User: Which surface of the target does this antibody Fv cover? The target is a cation transporter from Gammaproteobacteria, or possibly one domain of it.

Target: MTEITVNGMTCTSCATHVKDALEKIPGVNAAVVSYPESRAQVMADTAVSHNQLLAAIAALGYQGSIRVGEFKDEPKIRDALECAGVHIALIGSGG

Starting design: VH: QVQLVQSGAEVKKPGASVKVSCKASGYNIANHKIHWVRQAPGQGLEWIGEFVAFFDYTNYNEKFKSKATMTVDTSTNTAYMELSSLRSEDTAVYYCASGMRGLDGQLKYYWGQGTLVTVSS VL: DIQMTQSPSSLSASVGDRVTITCSASSSVDDVYWYQQKPGKAPKLLIYDTSNLASGVPSRFSGSGSGTDYTFTISSLQPEDIATYYCQQDSDYPWTFGQGTKVEIK

Predicted complex (target, then binder):
Amino acid sequence: MTEITVNGMTCTSCATHVKDALEKIPGVNAAVVSYPESRAQVMADTAVSHNQLLAAIAALGYQGSIRVGEFKDEPKIRDALECAGVHIALIGSGG
Amino acid sequence: QVQLVQSGAEVKKPGASVKVSCKASGYNIANHKIHWVRQAPGQGLEWIGEFVAFFDYTNYNEKFKSKATMTVDTSTNTAYMELSSLRSEDTAVYYCASGMRGLDGQLKYYWGQGTLVTVSS
Amino acid sequence: DIQMTQSPSSLSASVGDRVTITCSASSSVDDVYWYQQKPGKAPKLLIYDTSNLASGVPSRFSGSGSGTDYTFTISSLQPEDIATYYCQQDSDYPWTFGQGTKVEIK
């Protein structure tokens, strides 16, 4: 699992466009994009490069940066009950 | 081989609830998007919503937000959809579906065989 | 919601005929998907991303279009192609499908 900061989105519709672009990349299984959190979470095959993800975001006119190794010590999936139903993967099961 | 196998047909009275299952094999359901779609007899297809268990992400068609509840049991690799307060117009075949885009860019969609839910007084 | 309108609602053609089905979106979409559904069966994906043939689907099936206007074609109708065909968009939520086109053999 890869987590990306996405700057430049101004609404939920922008987040849907980013999600659609990411999910059309060969080897991407699922993407969840949050406009309020300026964040994309991507589940993909290990063969999918970070540059492919960033290029798709840039093509829409947004600015992406990879959050390598940065999962905050926030509640993982198990503690997401306090968030508005949004869960963040622990180390992105990307194994 | 990827396969989605759904639970059998159900007959319910108005006001009851039903829970339809969709057991996946050949892949880990938790890491992929699952869709639910219904088709009333002789009618077209209606999208109910999508779910990604790993992200605990749901997105419901507004029409079904108070009707349907989607869940996944990752230990049994099974998706569920519960329909509440059933009415006769909820009579339909309910399908689960999952799409996969491979490294070659090919999109494959796998559909369950469908579960007929009949609501009659 | 983006409404998808298919034309025609039904058609009858001879084996070997070219069959064309159109799908019109109420607002611009990025891509359209085409499904085949036979009685009592789940839908089967034929065309994804507007023009790409799904794995194992015969080459007589094709798709094209952009914006609001999309076309699905069977170049030479075969007896096993008797089915209802649906277009679908996923560019905006909720997903929406066309009302379907029933294809029969004369």

Reply: It covers a helix bearing T16, K19, D20, E23 and K24, the loop from I25 to V28, and a strand surface that includes N29, A30, V32, Q41 and M43. The light chain (LC) faces the charged helix, while the heavy chain (HC) lies mainly across the loop and strands. Binder residues carry HC or LC here, and unprefixed residues are the target's. Numbering is sequential along each chain and follows no antibody scheme. All structures and binding effects are computed estimates that have not been checked by experiment.

User: The first round is HC F55→L. What does it do?

Reply: Predicted affinity rises, and the substitution is kept. In CDR-H2, the phenylalanine lies against M1, A30, V32, Q41, V42 and M43. Leucine gives up A30 and V42 but holds the rest, suggesting that a smaller hydrophobic side chain fits this mostly nonpolar patch more comfortably. Elsewhere, HC V52 leaves A30, and K19 trades its hydrogen bond with LC Y93 for one with the backbone of LC D90.

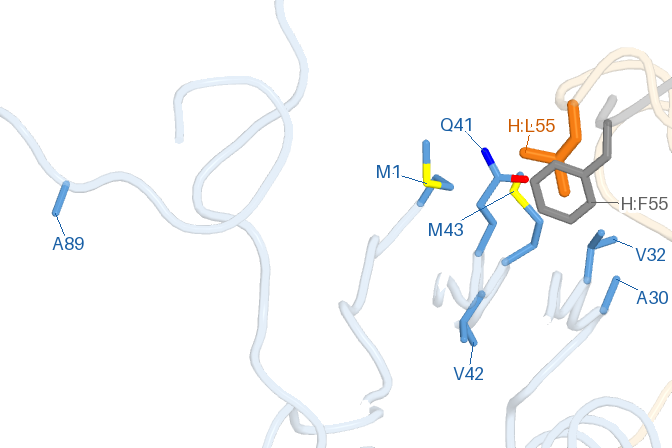
HC F55→L, with the old side chain in gray, the new one in orange, and target residues including M1, V32, Q41 and M43 in blue. Here and below, any dashes link polar atoms that lie close in one sampled model; only those that persist from model to model count as bonds in the text.

User: What about HC M100→Y?

Reply: It is predicted to be helpful and joins the best design so far. The methionine in CDR-H3 has no stable contact with the target, whereas tyrosine rests against N29, plausibly offering a flat face to the amide. HC V52 returns to A30, LC Y93 regains its bond to K19, and LC D49 forms a salt bridge with K24. These gains apparently outweigh HC L55 leaving M1 and HC R101 losing both P26 and its hydrogen bond to the E23 backbone.

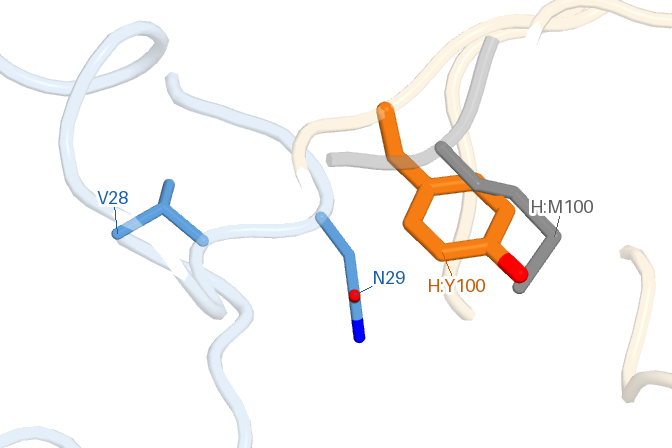
HC M100→Y beside target V28 and N29.

User: How does HC V52→N fare?

Reply: The modelled interaction gets much weaker, so valine stays. Valine sits against the methyl group of A30, which asparagine only grazes. HC F54 also loses M1, although HC L55 picks up A30 and LC Y93 settles against K19. The likely cost is a polar amide placed in a nonpolar spot with no hydrogen bond to the target in return.

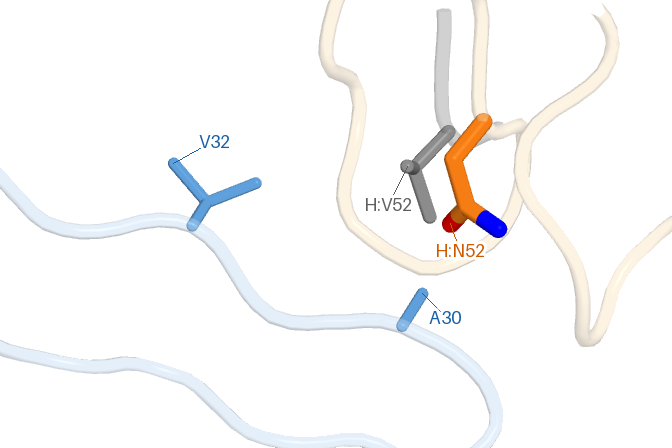
HC V52→N with target A30 and V32.

User: And LC D30→P?

Reply: It is predicted to be harmless, with no clear gain, and is not adopted in this round. The CDR-L1 aspartate lies near D20, another negative charge. Proline removes that pairing and hardly reaches D20. LC D49 moves against K24 and the LC D90 backbone bonds to K19, while HC V52 loses A30, so the small shifts may cancel.

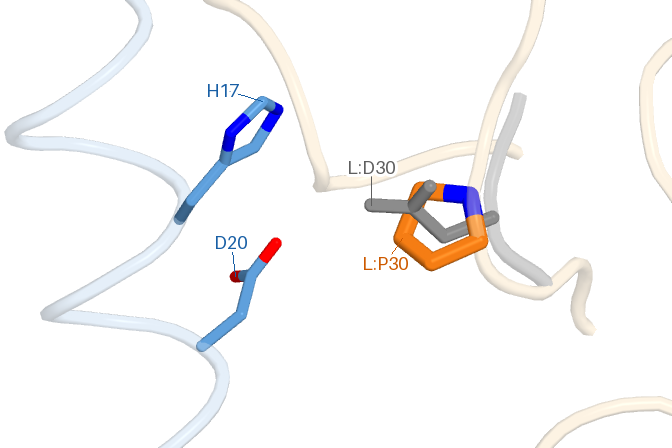
LC D30→P with target H17 and D20.

User: What happens with HC L55→I and HC R101→M together?

Reply: The design is far less likely to bind, by the model, and both are dropped. Beforehand, HC L55 touches V32, Q41 and M43, while HC R101 lies along K24 and shares a backbone hydrogen bond with G27. The variant cannot be placed reliably on the target, so its contacts offer no explanation, and neither substitution can be blamed alone.

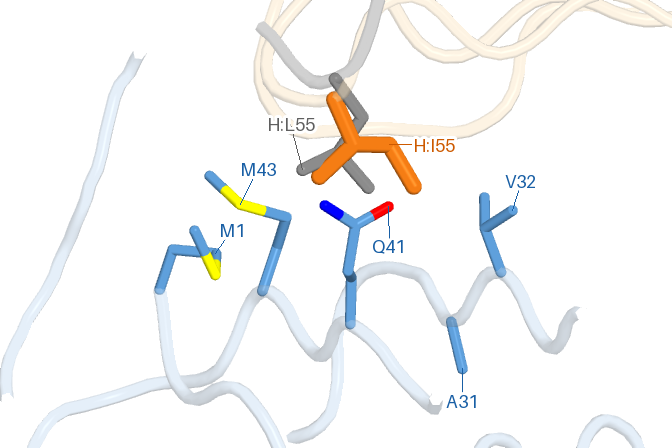
HC L55→I, with the variant laid onto the earlier design's pose, near target V32, Q41 and M43.

User: What does HC L55→Y do?

Reply: Predicted affinity falls, and leucine remains. Tyrosine keeps V32, Q41 and M43 and adds M1, while HC V52 shifts from A30 to V32. Both aromatic residues tried here reach more of the target than leucine yet fare worse, which suggests that fit matters more than reach on this patch.

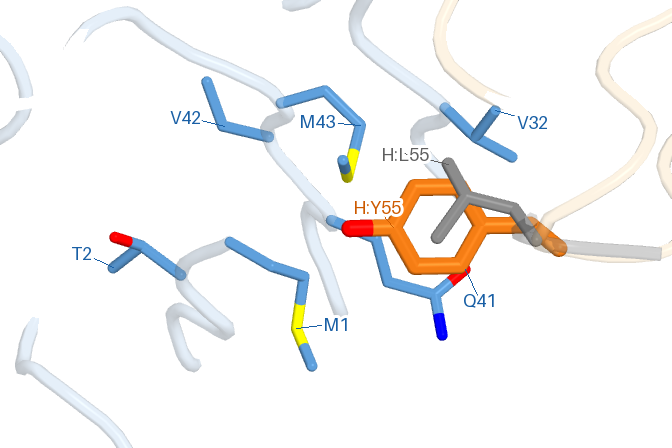
HC L55→Y among target M1, V32, Q41 and M43.

User: What about LC D30→P combined with LC D49→W?

Reply: The modelled interaction gets stronger, and both are carried forward. LC P30 removes the charge near D20 and makes no lasting contact. In CDR-L2, tryptophan replaces the salt bridge to K24 with packing, for which a broad ring and lysine's long hydrocarbon stem are well matched. HC R101 also gains a hydrogen bond to the K24 backbone and regains P26. Since proline alone makes little difference on the same background, tryptophan probably drives the gain, though the two may cooperate.

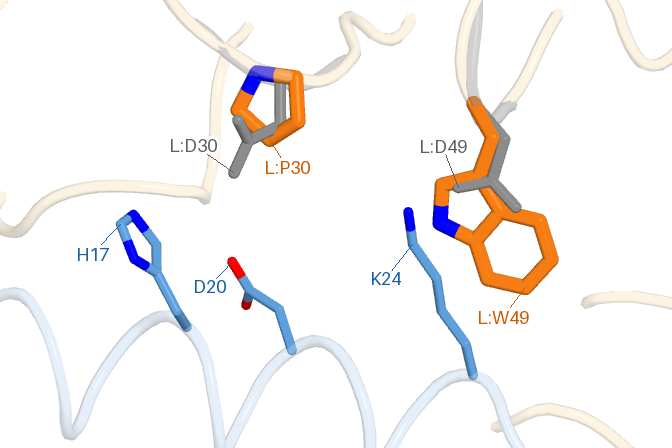
LC D49→W and LC D30→P with target H17, D20 and K24.

User: How does LC W95→Y turn out?

Reply: Predicted affinity is about level, so tryptophan stays. It has no steady partner on the target, whereas tyrosine hydrogen-bonds to K19, and HC K33 no longer sits close to that like charge. However, LC Y93 loses its own bond to K19, so the lysine seems merely to change partners.

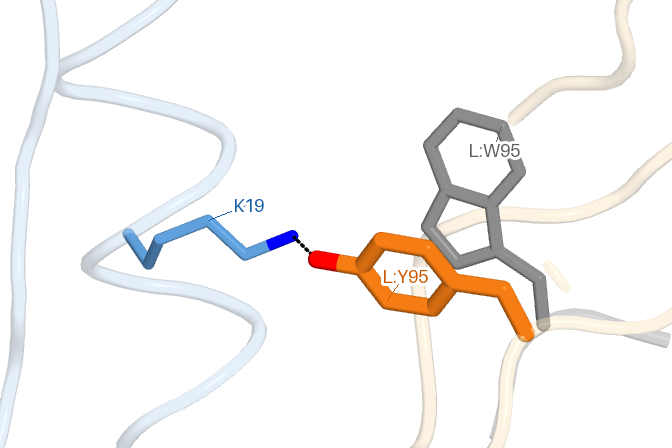
LC W95→Y beside target K19.

User: And HC H32→R?

Reply: It is predicted to be harmful and is left out. The CDR-H1 histidine rests against N29, and arginine keeps that contact while adding a hydrogen bond. The contacts do not explain the decline, though confining a long, charged side chain may cost more than the bond returns.

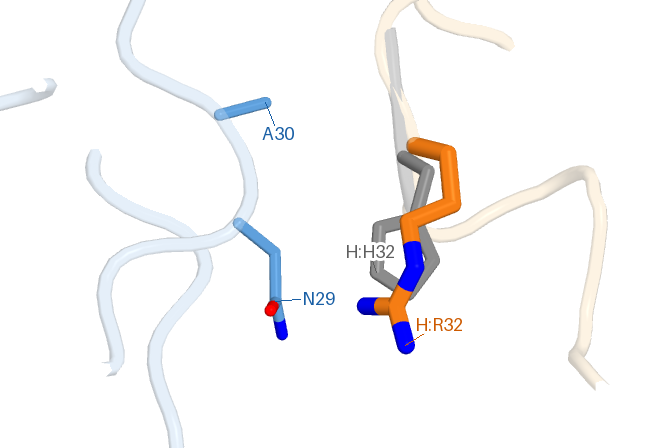
HC H32→R with target N29 and A30.

User: What comes of HC Y100→V with HC G105→N?

Reply: Predicted affinity falls sharply, and neither is kept. Valine loses the tyrosine's contact with N29, while asparagine, like the glycine before it, only brushes P26. The hold on G27 also loosens, as HC R101 loses its backbone hydrogen bond there and HC L103 its packing. Removing the ring may unsettle CDR-H3, but so may replacing a flexible glycine, and this round cannot separate the two.

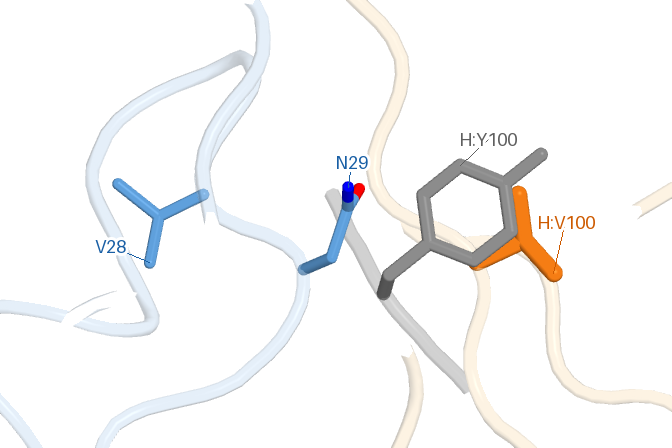
HC Y100→V near target V28 and N29.

User: What about HC G105→S?

Reply: The design is about as likely to bind as before, by the model, and glycine is retained. Either residue just skims P26. Glycine therefore seems dispensable here, although tolerance of serine does not show that the larger asparagine fits.

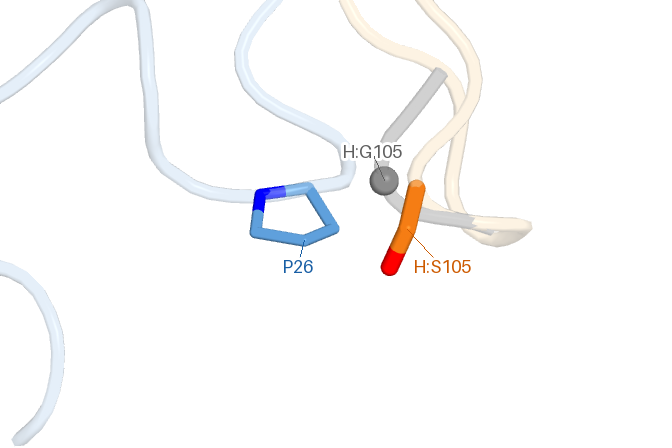
HC G105→S near target P26, with the old binder laid onto the new pose.

User: How do HC Y100→N and HC L103→I fare together?

Reply: The modelled interaction gets weaker, so the best design so far stands. Asparagine still touches N29 and adds a hydrogen bond to it. Isoleucine keeps the leucine's contacts with G27 and D45 but misses A47. The loss could come from the missing ring, the altered branching or both.

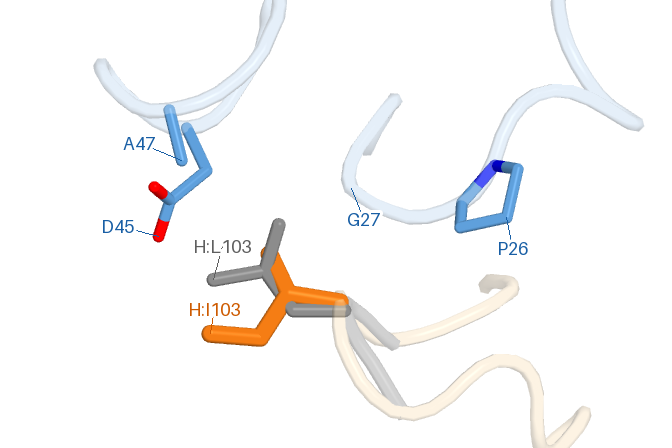
HC L103→I with target P26, G27, D45 and A47.

User: What does LC D90→P do?

Reply: It makes the design more likely to bind, by the model, and is adopted. The CDR-L3 aspartate sits near the like charge of D20. Proline makes only glancing contact with K19 and D20, but the backbone of neighbouring LC S91 gains a hydrogen bond to K19. The benefit plausibly comes from relieving repulsion and shaping the loop so that its backbone meets the lysine.

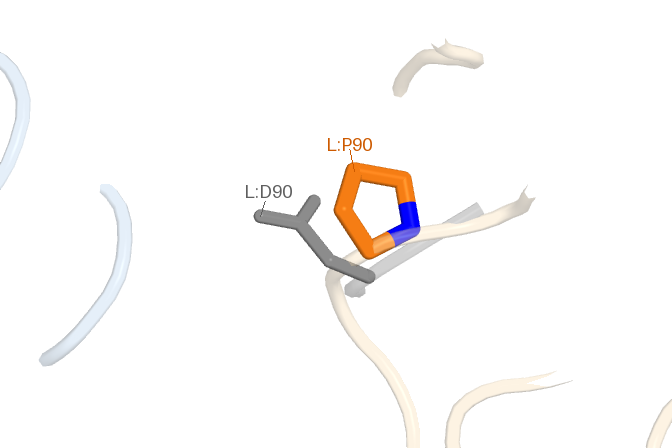
LC D90→P, with no target residue close enough to be drawn.

User: And LC S91→D?

Reply: This substitution is predicted to be harmful, so serine stays. Serine hydrogen-bonds to D20 and, through its backbone, to K19. Aspartate loses both bonds and puts a negative charge beside D20, which probably repels it. HC V52 regains A30, evidently without making up the difference.

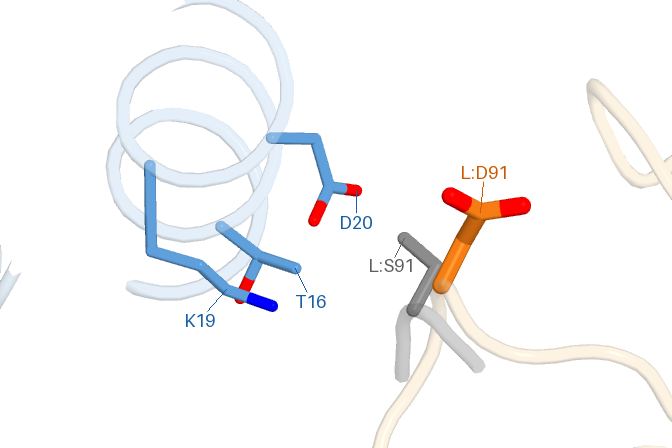
LC S91→D with target T16, K19 and D20.

User: What happens with HC G99→S?

Reply: The modelled interaction is essentially unchanged, and the substitution is not taken up. Glycine and serine both sit at the fringe of N29, so the added hydroxyl finds no partner on the target. HC L55 regains M1 to no clear effect.

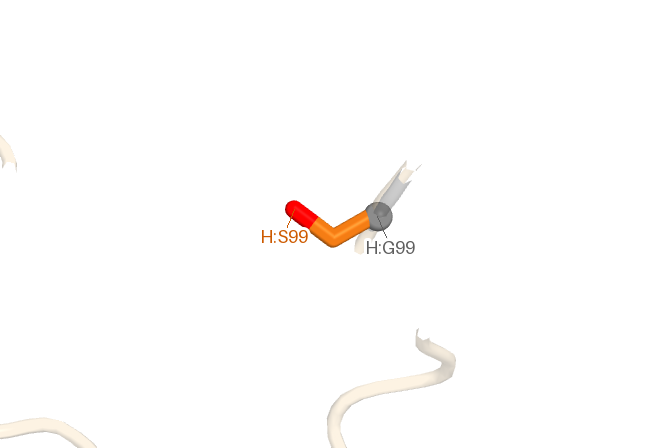
HC G99→S, with no target residue near enough to appear.

User: How about HC R101→Q?

Reply: Predicted affinity falls steeply, and arginine is retained. Glutamine preserves the contacts with K24 and P26 and the backbone bond with G27, and even reaches I25. But the hydrogen bond to the K24 backbone disappears, and HC L103 loses A47. Arginine's long, positive side chain may suit the exposed carbonyl at the end of the helix in a way that a shorter, neutral amide cannot.

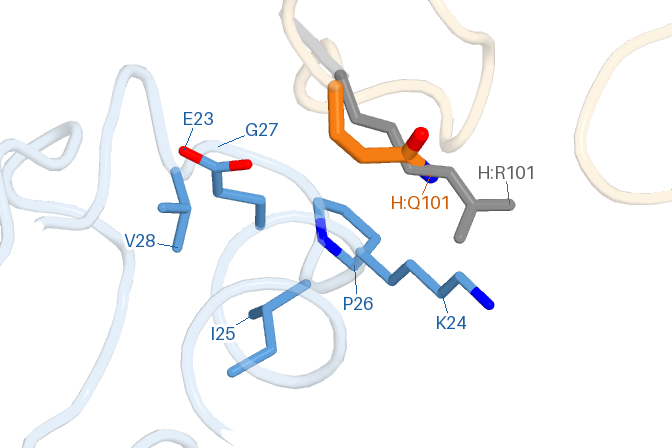
HC R101→Q along target residues E23 to V28.

User: And HC N31→H?

Reply: It is predicted to be harmless but brings no advantage, so asparagine stays. Both side chains lean on M43, suggesting that either supplies enough surface for this contact.

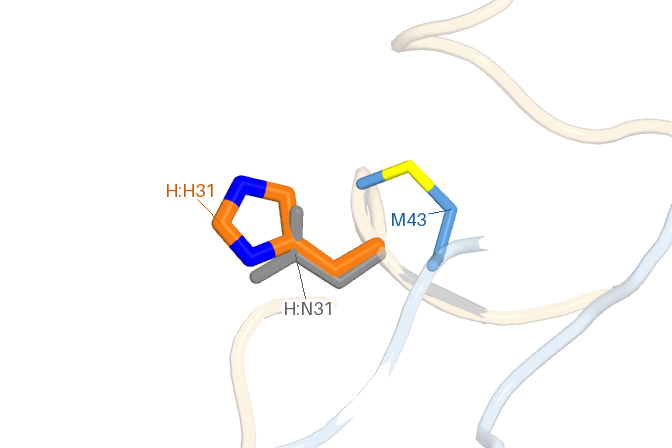
HC N31→H beside target M43.

User: Which design is best overall, and what does this target want from a binder?

Reply: The best carries HC F55→L, HC M100→Y, LC D30→P, LC D49→W and LC D90→P. Its predicted affinity is far above that of the start, and its interface is modelled with confidence.

Final design: VH: QVQLVQSGAEVKKPGASVKVSCKASGYNIANHKIHWVRQAPGQGLEWIGEFVAFLDYTNYNEKFKSKATMTVDTSTNTAYMELSSLRSEDTAVYYCASGYRGLDGQLKYYWGQGTLVTVSS VL: DIQMTQSPSSLSASVGDRVTITCSASSSVPDVYWYQQKPGKAPKLLIYWTSNLASGVPSRFSGSGSGTDYTFTISSLQPEDIATYYCQQPSDYPWTFGQGTKVEIK

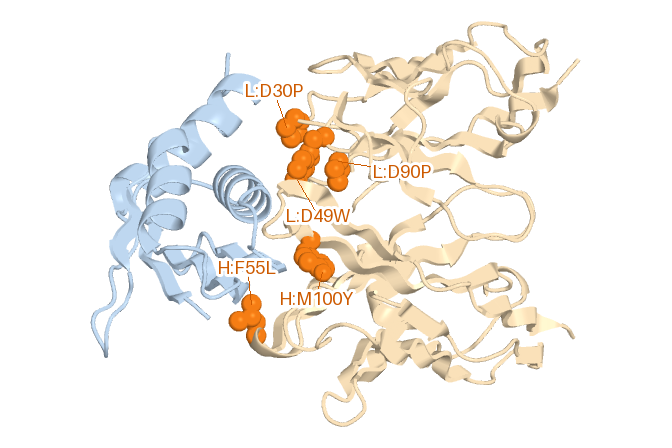
The whole final complex, with the target in pale blue, the binder in pale orange and the side chains that differ from the start as orange spheres.

On the strands, the predictions favor compact hydrophobic side chains: leucine at HC 55 against V32, Q41 and M43, and valine at HC 52, even though its contact with A30 comes and goes. HC F54 and HC Y57 cover the same patch but are never varied. Around N29, the rings of HC H32 and HC Y100 are preferred, and variants that add a hydrogen bond there fare worse.

At the target's loop, the predictions favor arginine at HC 101, bonded to the backbones of K24 and G27. HC L103 supports it against G27, D45 and A47, though its own contribution is not isolated.

Along the helix, they favor a broad aromatic side chain at LC 49 against K24, proline at LC 90, and a small, neutral hydrogen-bonding residue at LC 91. The salt bridges from HC K33 to E23 and LC D31 to K24 remain, as does the bond from LC Y93 to K19.

The choices to avoid, by the model, are negative charge at LC 90 or LC 91 near D20, a polar amide at HC 52, an aromatic ring at HC 55, arginine at HC 32, and giving up the arginine at HC 101.